# A nanobody against bacterial acyl carrier protein

The target is a bacterial acyl carrier protein, with the sequence: MKETKQLLKDLKNLISKETGVSREEIALNSHFEEDLNIDTFEFANLMISVEEVFNVEINPEDIEKIKTVQNLLHFLEDNL

The starting nanobody, numbered sequentially along its chain, is: QVQLQESGGGLVQAGGSLRLSCAASRSIKVILQTNWYRQPPGMQRELVATINFFGTTNYADSVKGRFTISRDRARNTVYLQMNSLKPEDTGVYYCNAFFFNRPQRTIQEYWGQGTQVTVSS

The predicted pose of the binder on its target:
């Protein structure tokens, strides 16, 4: 869908900006730690940025489910 | 304010086992990483084991294969299972944790008070 495609584009841009990972390396099935080499502290800062940019609240239950880019996209789709 | 409390230390014979616990005194919403350190008598504190948010663990070479760090999210507690204990494992064991502070959106670090482990020969 067009709205989902734009959301994914915005999310990839944010991930790249916050972590330095190139957009070309970011896929839906990318695991933040295993595939993108984003450590726990970078991940926490990324979640702070996601909350700010998308104006959402990511609760402990939600964070525990967010391991891949697709997980984060799904969270955003459900909470926007 | 979060406080960490270690427990499970004590006196044990070489070859024995102990399980240390690190429990938060208040509800911790997101624990980013928990570490176990130890301070042998007359020596500097050294990192023993880590478990991060993703469940990835790391160990000091001196404890690999003998110690296991694990987490019980429901009890908000991290454990250090110490098997095949040696006299050189003697020391004060500290837990240390980083967590996400939701109201301020900051990362905060806390230390426990320590628990003594003494391994007799």
């Amino acid at each position: 869908m067009k709205e989902t495609k734009q959301l994914l584009k915005d999310l990839k841009n944010l991930i790249s900006k916050e972590t330095g990972v190139s957009r070309e390396e970011i896929a839906l099935n990318s695991h933040f730690e295993e595939d993108l080499n984003i450590d726990t502290f970078e991940f926490a800062n990324l979640m702070i940025s996601v909350e700010e940019v998308f104006n959402v609240e990511i609760n402990p239950e939600d964070i525990e489910k967010i391991k891949t880019v697709q997980n984060l996209l799904h969270f955003l789709e459900d909470n926007l | 304010q979060v406080q960490l409390q270690e427990s499970g230390g004590g006196l044990v014979q070489a070859g024995g086992s102990l399980r240390l616990s690190c429990a938060a005194s208040r509800s911790i919403k997101v624990i980013l990483q928990t570490n176990w350190y130890r301070q042998p008598p007359g020596m500097q504190r050294e990192l023993v084991a880590t478990i991060n948010f993703f469940g990835t663990t790391n160990y000091a070479d001196s404890v690999k294969g003998r110690f296991t760090i694990s987490r019980d999210r429901a009890r908000n507690t991290v454990y250090l299972q110490m098997n095949s204990l040696k006299p050189e494992d003697t020391g004060v064991y500290y837990c240390n944790a980083f967590f996400f502070n939701r109201p301020q959106r900051t990362i905060q670090e806390y230390w426990g008070q320590g628990t003594q482990v003494t391994v007799s020969s």

No design here has been made or tested, so all structures and outcomes are computed predictions.

## CDR2 and CDR3 together

What does F54S + R102W do to the starting nanobody?

Result: Predicted affinity decreases. Originally, F54 in CDR2 lies against the target's F32, E33, F43 and K67, while R102 in CDR3 forms salt bridges with target E51 and E57. The model cannot place the new design reliably, so neither change can be singled out.

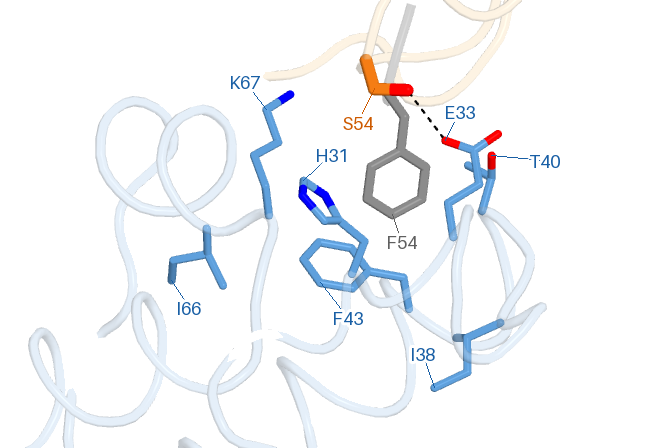
F54S near target E33, F43 and K67, with the old side chain gray, the new one orange and target residues blue. Only one of the repeated predictions is pictured each time, with dashes for its possible hydrogen bonds; only those that persist from model to model count as bonds in the text.

What about F54T alone?

Result: This design is also less likely than the start to bind, by the model. No dependable pose emerges, but a small, polar threonine probably cannot replace a ring that touches two target phenylalanines.

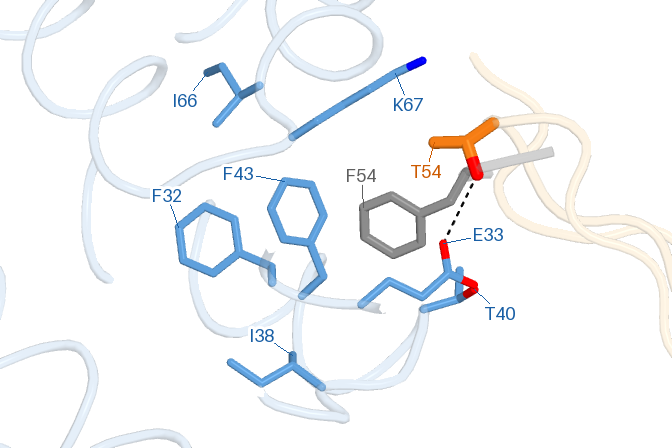
F54T with target F32, E33, F43 and K67.

How does N52F + F98N fare?

Result: The pair is computed to be very unfavorable, and the starting design stays. It removes both the N52 amide that hydrogen-bonds to target E33 and the F98 ring that rests on target F41. Either loss could matter, and the pose is too uncertain to say more.

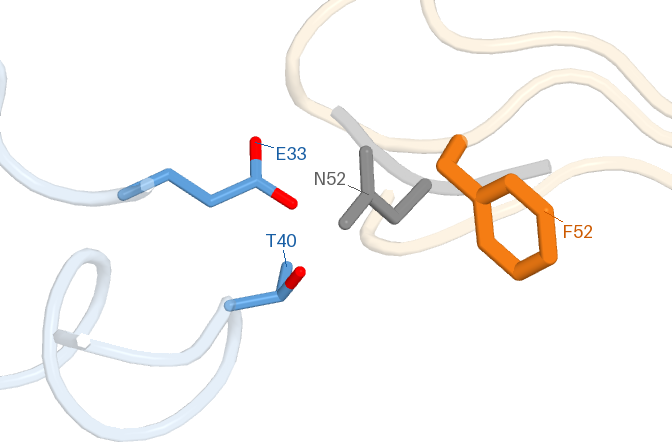
N52F with target E33 and T40.

## The CDR3 loop and its neighbors

What happens with R102M?

Result: Predicted affinity increases sharply, making this the best design so far. Arginine's two salt bridges disappear, along with its hydrogen bond to the backbone of target I58. Methionine instead settles against target I58, P60 and I63, and the binder's F53 gains contact with target K67. Covering this nonpolar patch seems worth more than the ion pairs, which must compete with water.

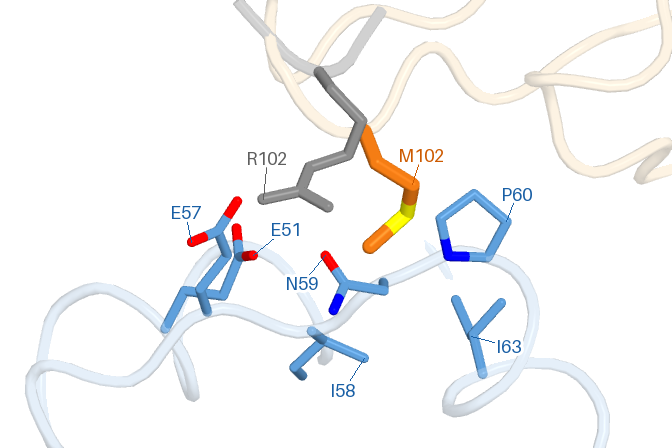
R102M with target E51, E57, I58, P60 and I63.

With M102 carried forward, what does Q33I + F100Y do?

Result: The design is much less likely to bind, by the model. In CDR1, I33 presses on target F41, which glutamine only grazed. In CDR3, Y100 keeps phenylalanine's contacts with target I48 and I63 and hydrogen-bonds to E51, but loses A44. These contacts do not readily explain so large a drop.

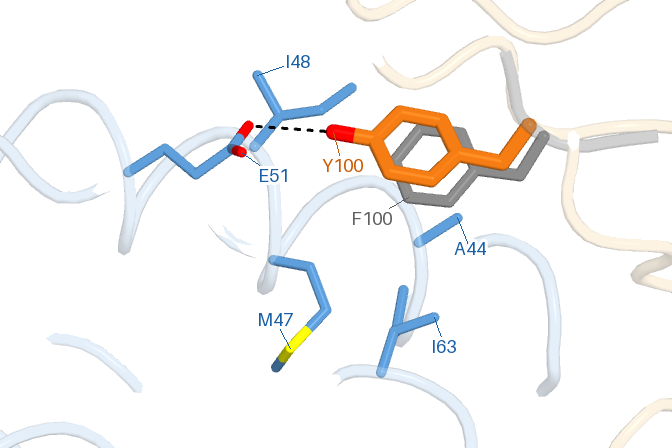
F100Y with target A44, I48, E51 and I63.

And F53W + M102G?

Result: Predicted affinity falls steeply. Glycine gives up methionine's hold on target I58, P60 and I63. In CDR2, the larger W53 keeps target F43 and I63 but trades E64 and K67 for T40 and A44. The pose shifts, taking the binder's V30 off target P60 and I63. Lost packing and added bulk may both contribute.

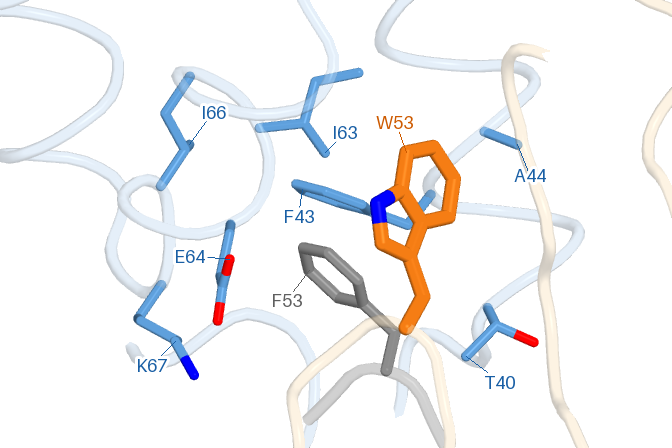
F53W with target T40, F43, A44, I63, E64 and K67.

How does the single change F100E turn out?

Result: It is computed to be strongly unfavorable. Phenylalanine sits against target A44, I48 and I63, which glutamate hardly reaches, and the binder's M102 loses target I58 and I63 too. A carboxylate is probably a poor match for this greasy surface on an acidic protein.

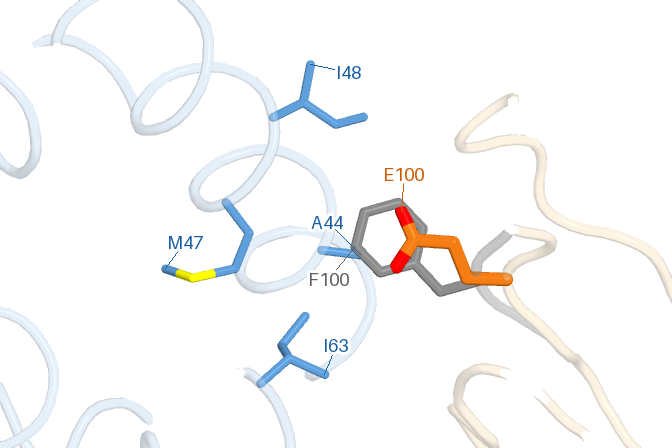
F100E with target A44, M47, I48 and I63.

## CDR2 and the loops on either side

What follows from N52A?

Result: Predicted affinity decreases greatly. Alanine cannot make asparagine's hydrogen bond to target E33 and only brushes T40. The neighboring binder residue F53 gains target T40 and loses K67. The amide appears to anchor CDR2, perhaps positioning its aromatic rings as well.

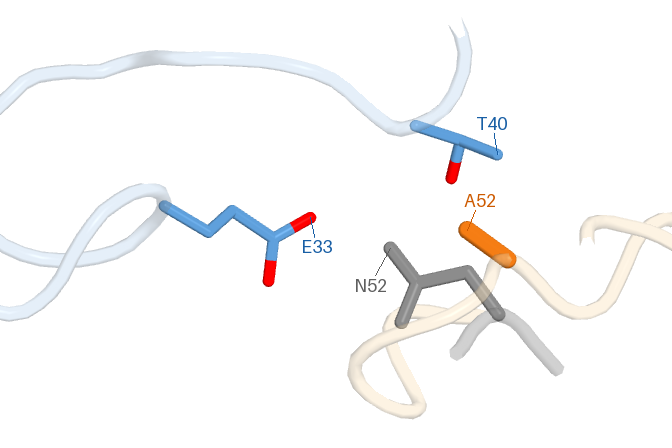
N52A with target E33 and T40.

What does the model make of F53A + F54L?

Result: Binding becomes far less likely, by the model. Between them, the two rings cover the target's H31, F32, E33, F43, I63, E64 and K67. With both replaced there is no trustworthy pose, which suggests that the smaller side chains cannot span this surface.

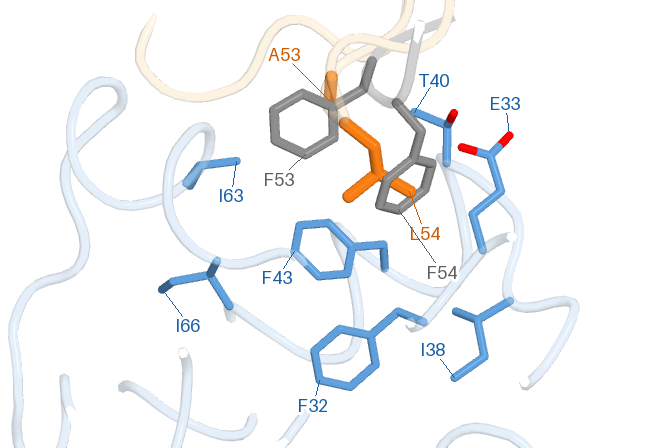
F53A + F54L with target F32, E33, F43 and I63.

What is the effect of I28R + F100R?

Result: The combination is computed to be unfavorable. In CDR1, I28 only skims target P60, whereas R28 forms a salt bridge with target E57 and a hydrogen bond to N59. R100 pairs with target E51 and keeps I48, but lets go of A44 and I63. The binder's M102 also loses target I58 and I63. New ion pairs apparently do not repay the lost packing.

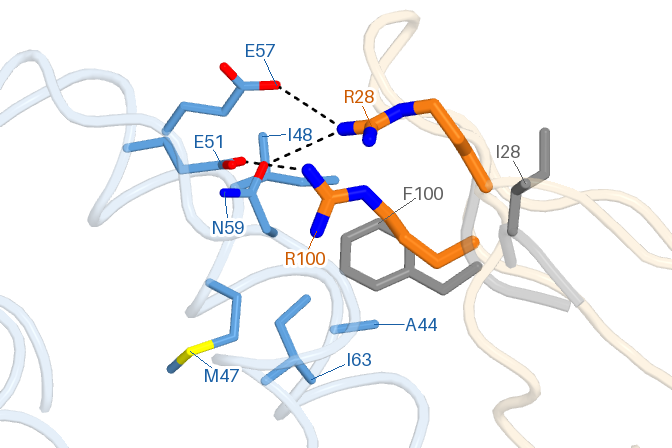
I28R + F100R with target A44, I48, E51, E57, N59 and I63.

How about Q33S + N52R?

Result: There is a large decrease in predicted affinity, so the R102M design remains the best so far. Q33 had little contact with target F41 to lose, while N52 held target E33. Arginine could pair with glutamate in principle but may be too long here. That is a guess, since the pose is unreliable and two residues change.

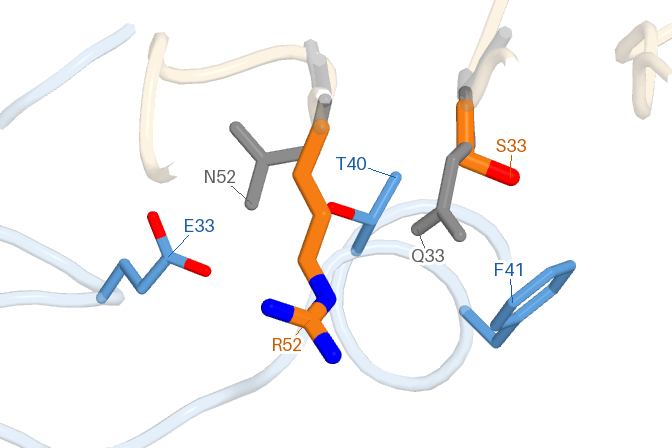
Q33S + N52R with target E33, T40 and F41.

## The edges of the interface

Where does I28S + R105K lead?

Result: The design is more likely to bind, by the model, and becomes the best so far. S28 grazes target P60 just as isoleucine did. In CDR3, K105 keeps arginine's contact with target I48 and its salt bridge to E51, but not the one to E52. The binder's M102 now also touches target E51. The contacts offer no clear reason for the gain, and neither change is tried alone.

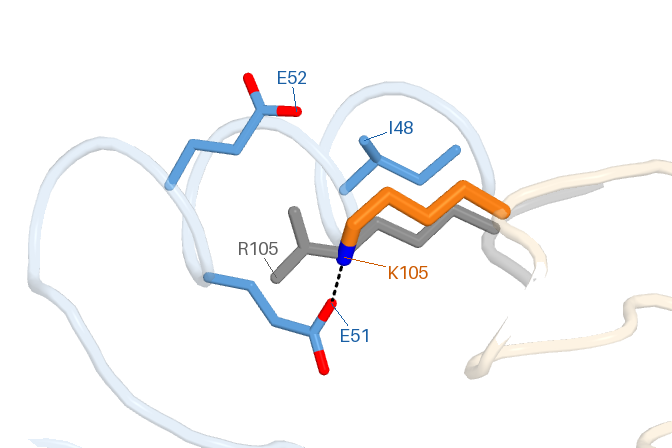
R105K with target I48, E51 and E52.

With S28 and K105 retained, what does I31P + Q33L do?

Result: Predicted affinity is about the same, and the pair is not kept. In CDR1, I31 has no lasting contact with the target, and proline only just reaches target E64. L33 lies more fully on target F41 than glutamine does, with no evident benefit.

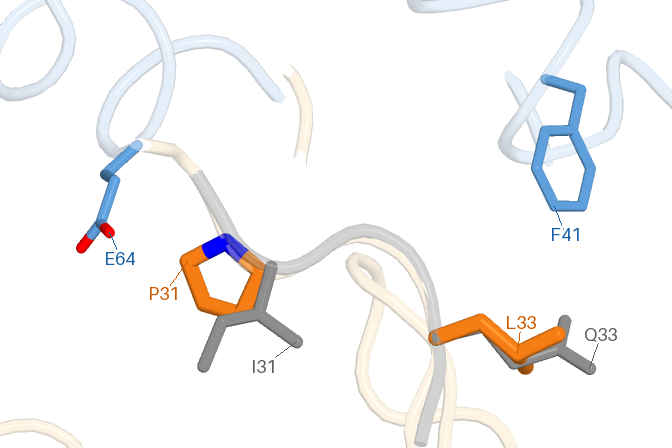
I31P + Q33L with target F41 and E64.

## The aromatic contacts and their surroundings

How does N52D + F53L compare with the best design so far?

Result: It is computed to be highly unfavorable. N52 hydrogen-bonds to target E33 and T40, while aspartate loses both bonds and puts a negative charge beside E33. L53 retains only target F43, giving up I63, E64 and K67, and the binder's F54 slips off target H31 and F32. Repulsion and reduced coverage are both plausible causes.

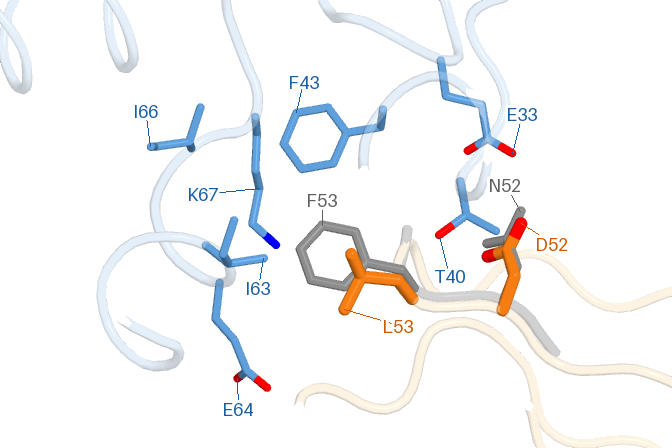
N52D + F53L with target E33, T40, F43, I63, E64 and K67.

What if the pair is F53L + F98K?

Result: By the model, this design too is much less likely to bind. L53 touches target T40, F43 and I63 but misses E64 and K67. K98 finds no stable partner, whereas F98 rested on target F41, and the binder's L32 loses target F41 and A44. Both rings may matter, though their effects cannot be separated.

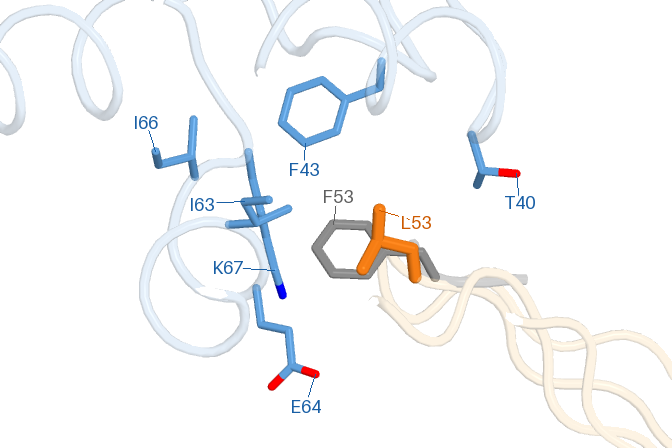
F53L with target T40, F43, I63, E64 and K67.

What does Q33L do by itself?

Result: Predicted affinity is essentially unchanged, and glutamine stays. Leucine again turns a glancing contact with target F41 into a fuller one. It may add little because the binder's F98 already covers that ring.

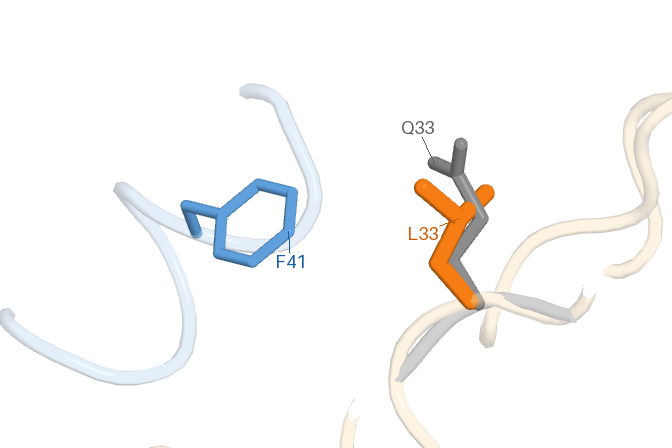
Q33L with target F41.

What comes of I31P + F100L?

Result: Predicted affinity increases, and both changes are kept. P31 lightly touches target E64. L100 retains phenylalanine's contacts with target A44 and I48 but gives up M47, while the binder's M102 gains target M47 and I48. K105 also picks up contact with target E52. Since I31P made little difference alongside Q33L, F100L is the likelier cause, perhaps because a smaller hydrophobic side chain leaves room for methionine.

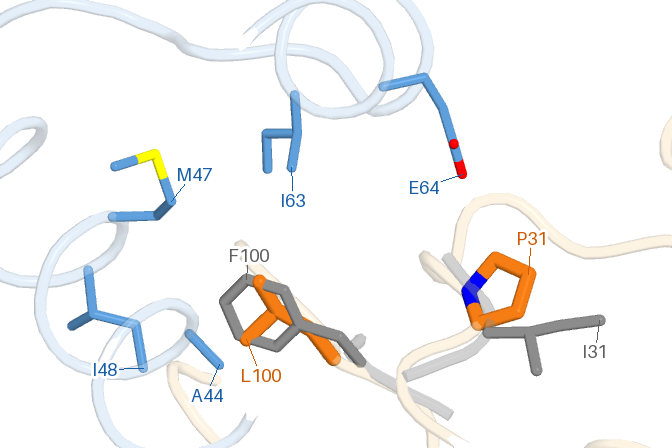
I31P + F100L with target A44, M47, I48, I63 and E64.

## What the target wants from a binder

The best design overall carries I28S + I31P + F100L + M102 in place of R102 + R105K. It is far more likely to bind than the start, by the model, and its predicted interface is confident. Its sequence is: QVQLQESGGGLVQAGGSLRLSCAASRSSKVPLQTNWYRQPPGMQRELVATINFFGTTNYADSVKGRFTISRDRARNTVYLQMNSLKPEDTGVYYCNAFFLNMPQKTIQEYWGQGTQVTVSS

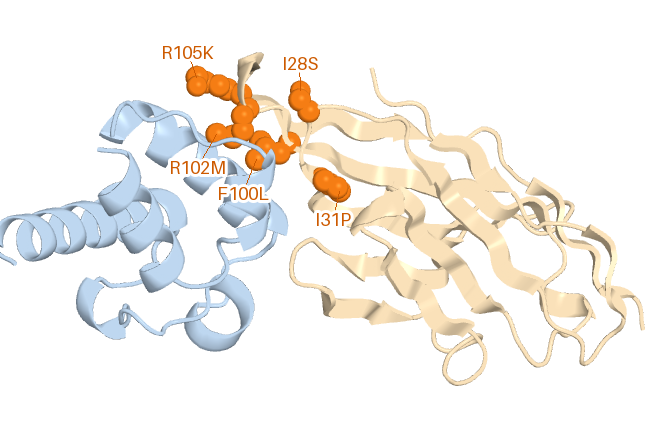
The final complex, with the target pale blue, the binder pale orange and side chains that differ from the start as orange spheres.

In CDR3, the predictions favor nonpolar side chains over the target's A44, M47, I48, I58 and I63. Flexible methionine at binder position 102 gives the largest gain, and leucine suits position 100 beside it. K105 supplies a salt bridge to target E51, while F98 and I107 cover target F41.

In CDR2, they favor keeping F53 and F54 around target F43, with the small, neutral amide of N52 hydrogen-bonding to target E33 and T40. In CDR1, V30 rests on target P60 and I63, and L32 on target T40 and A44, though neither is varied. Binder positions 28, 31 and 33 seem more tolerant.

The predictions argue against replacing N52, shrinking the CDR2 rings or putting a charge at position 100. Although this target is acidic, they do not reward trading hydrophobic packing for extra salt bridges.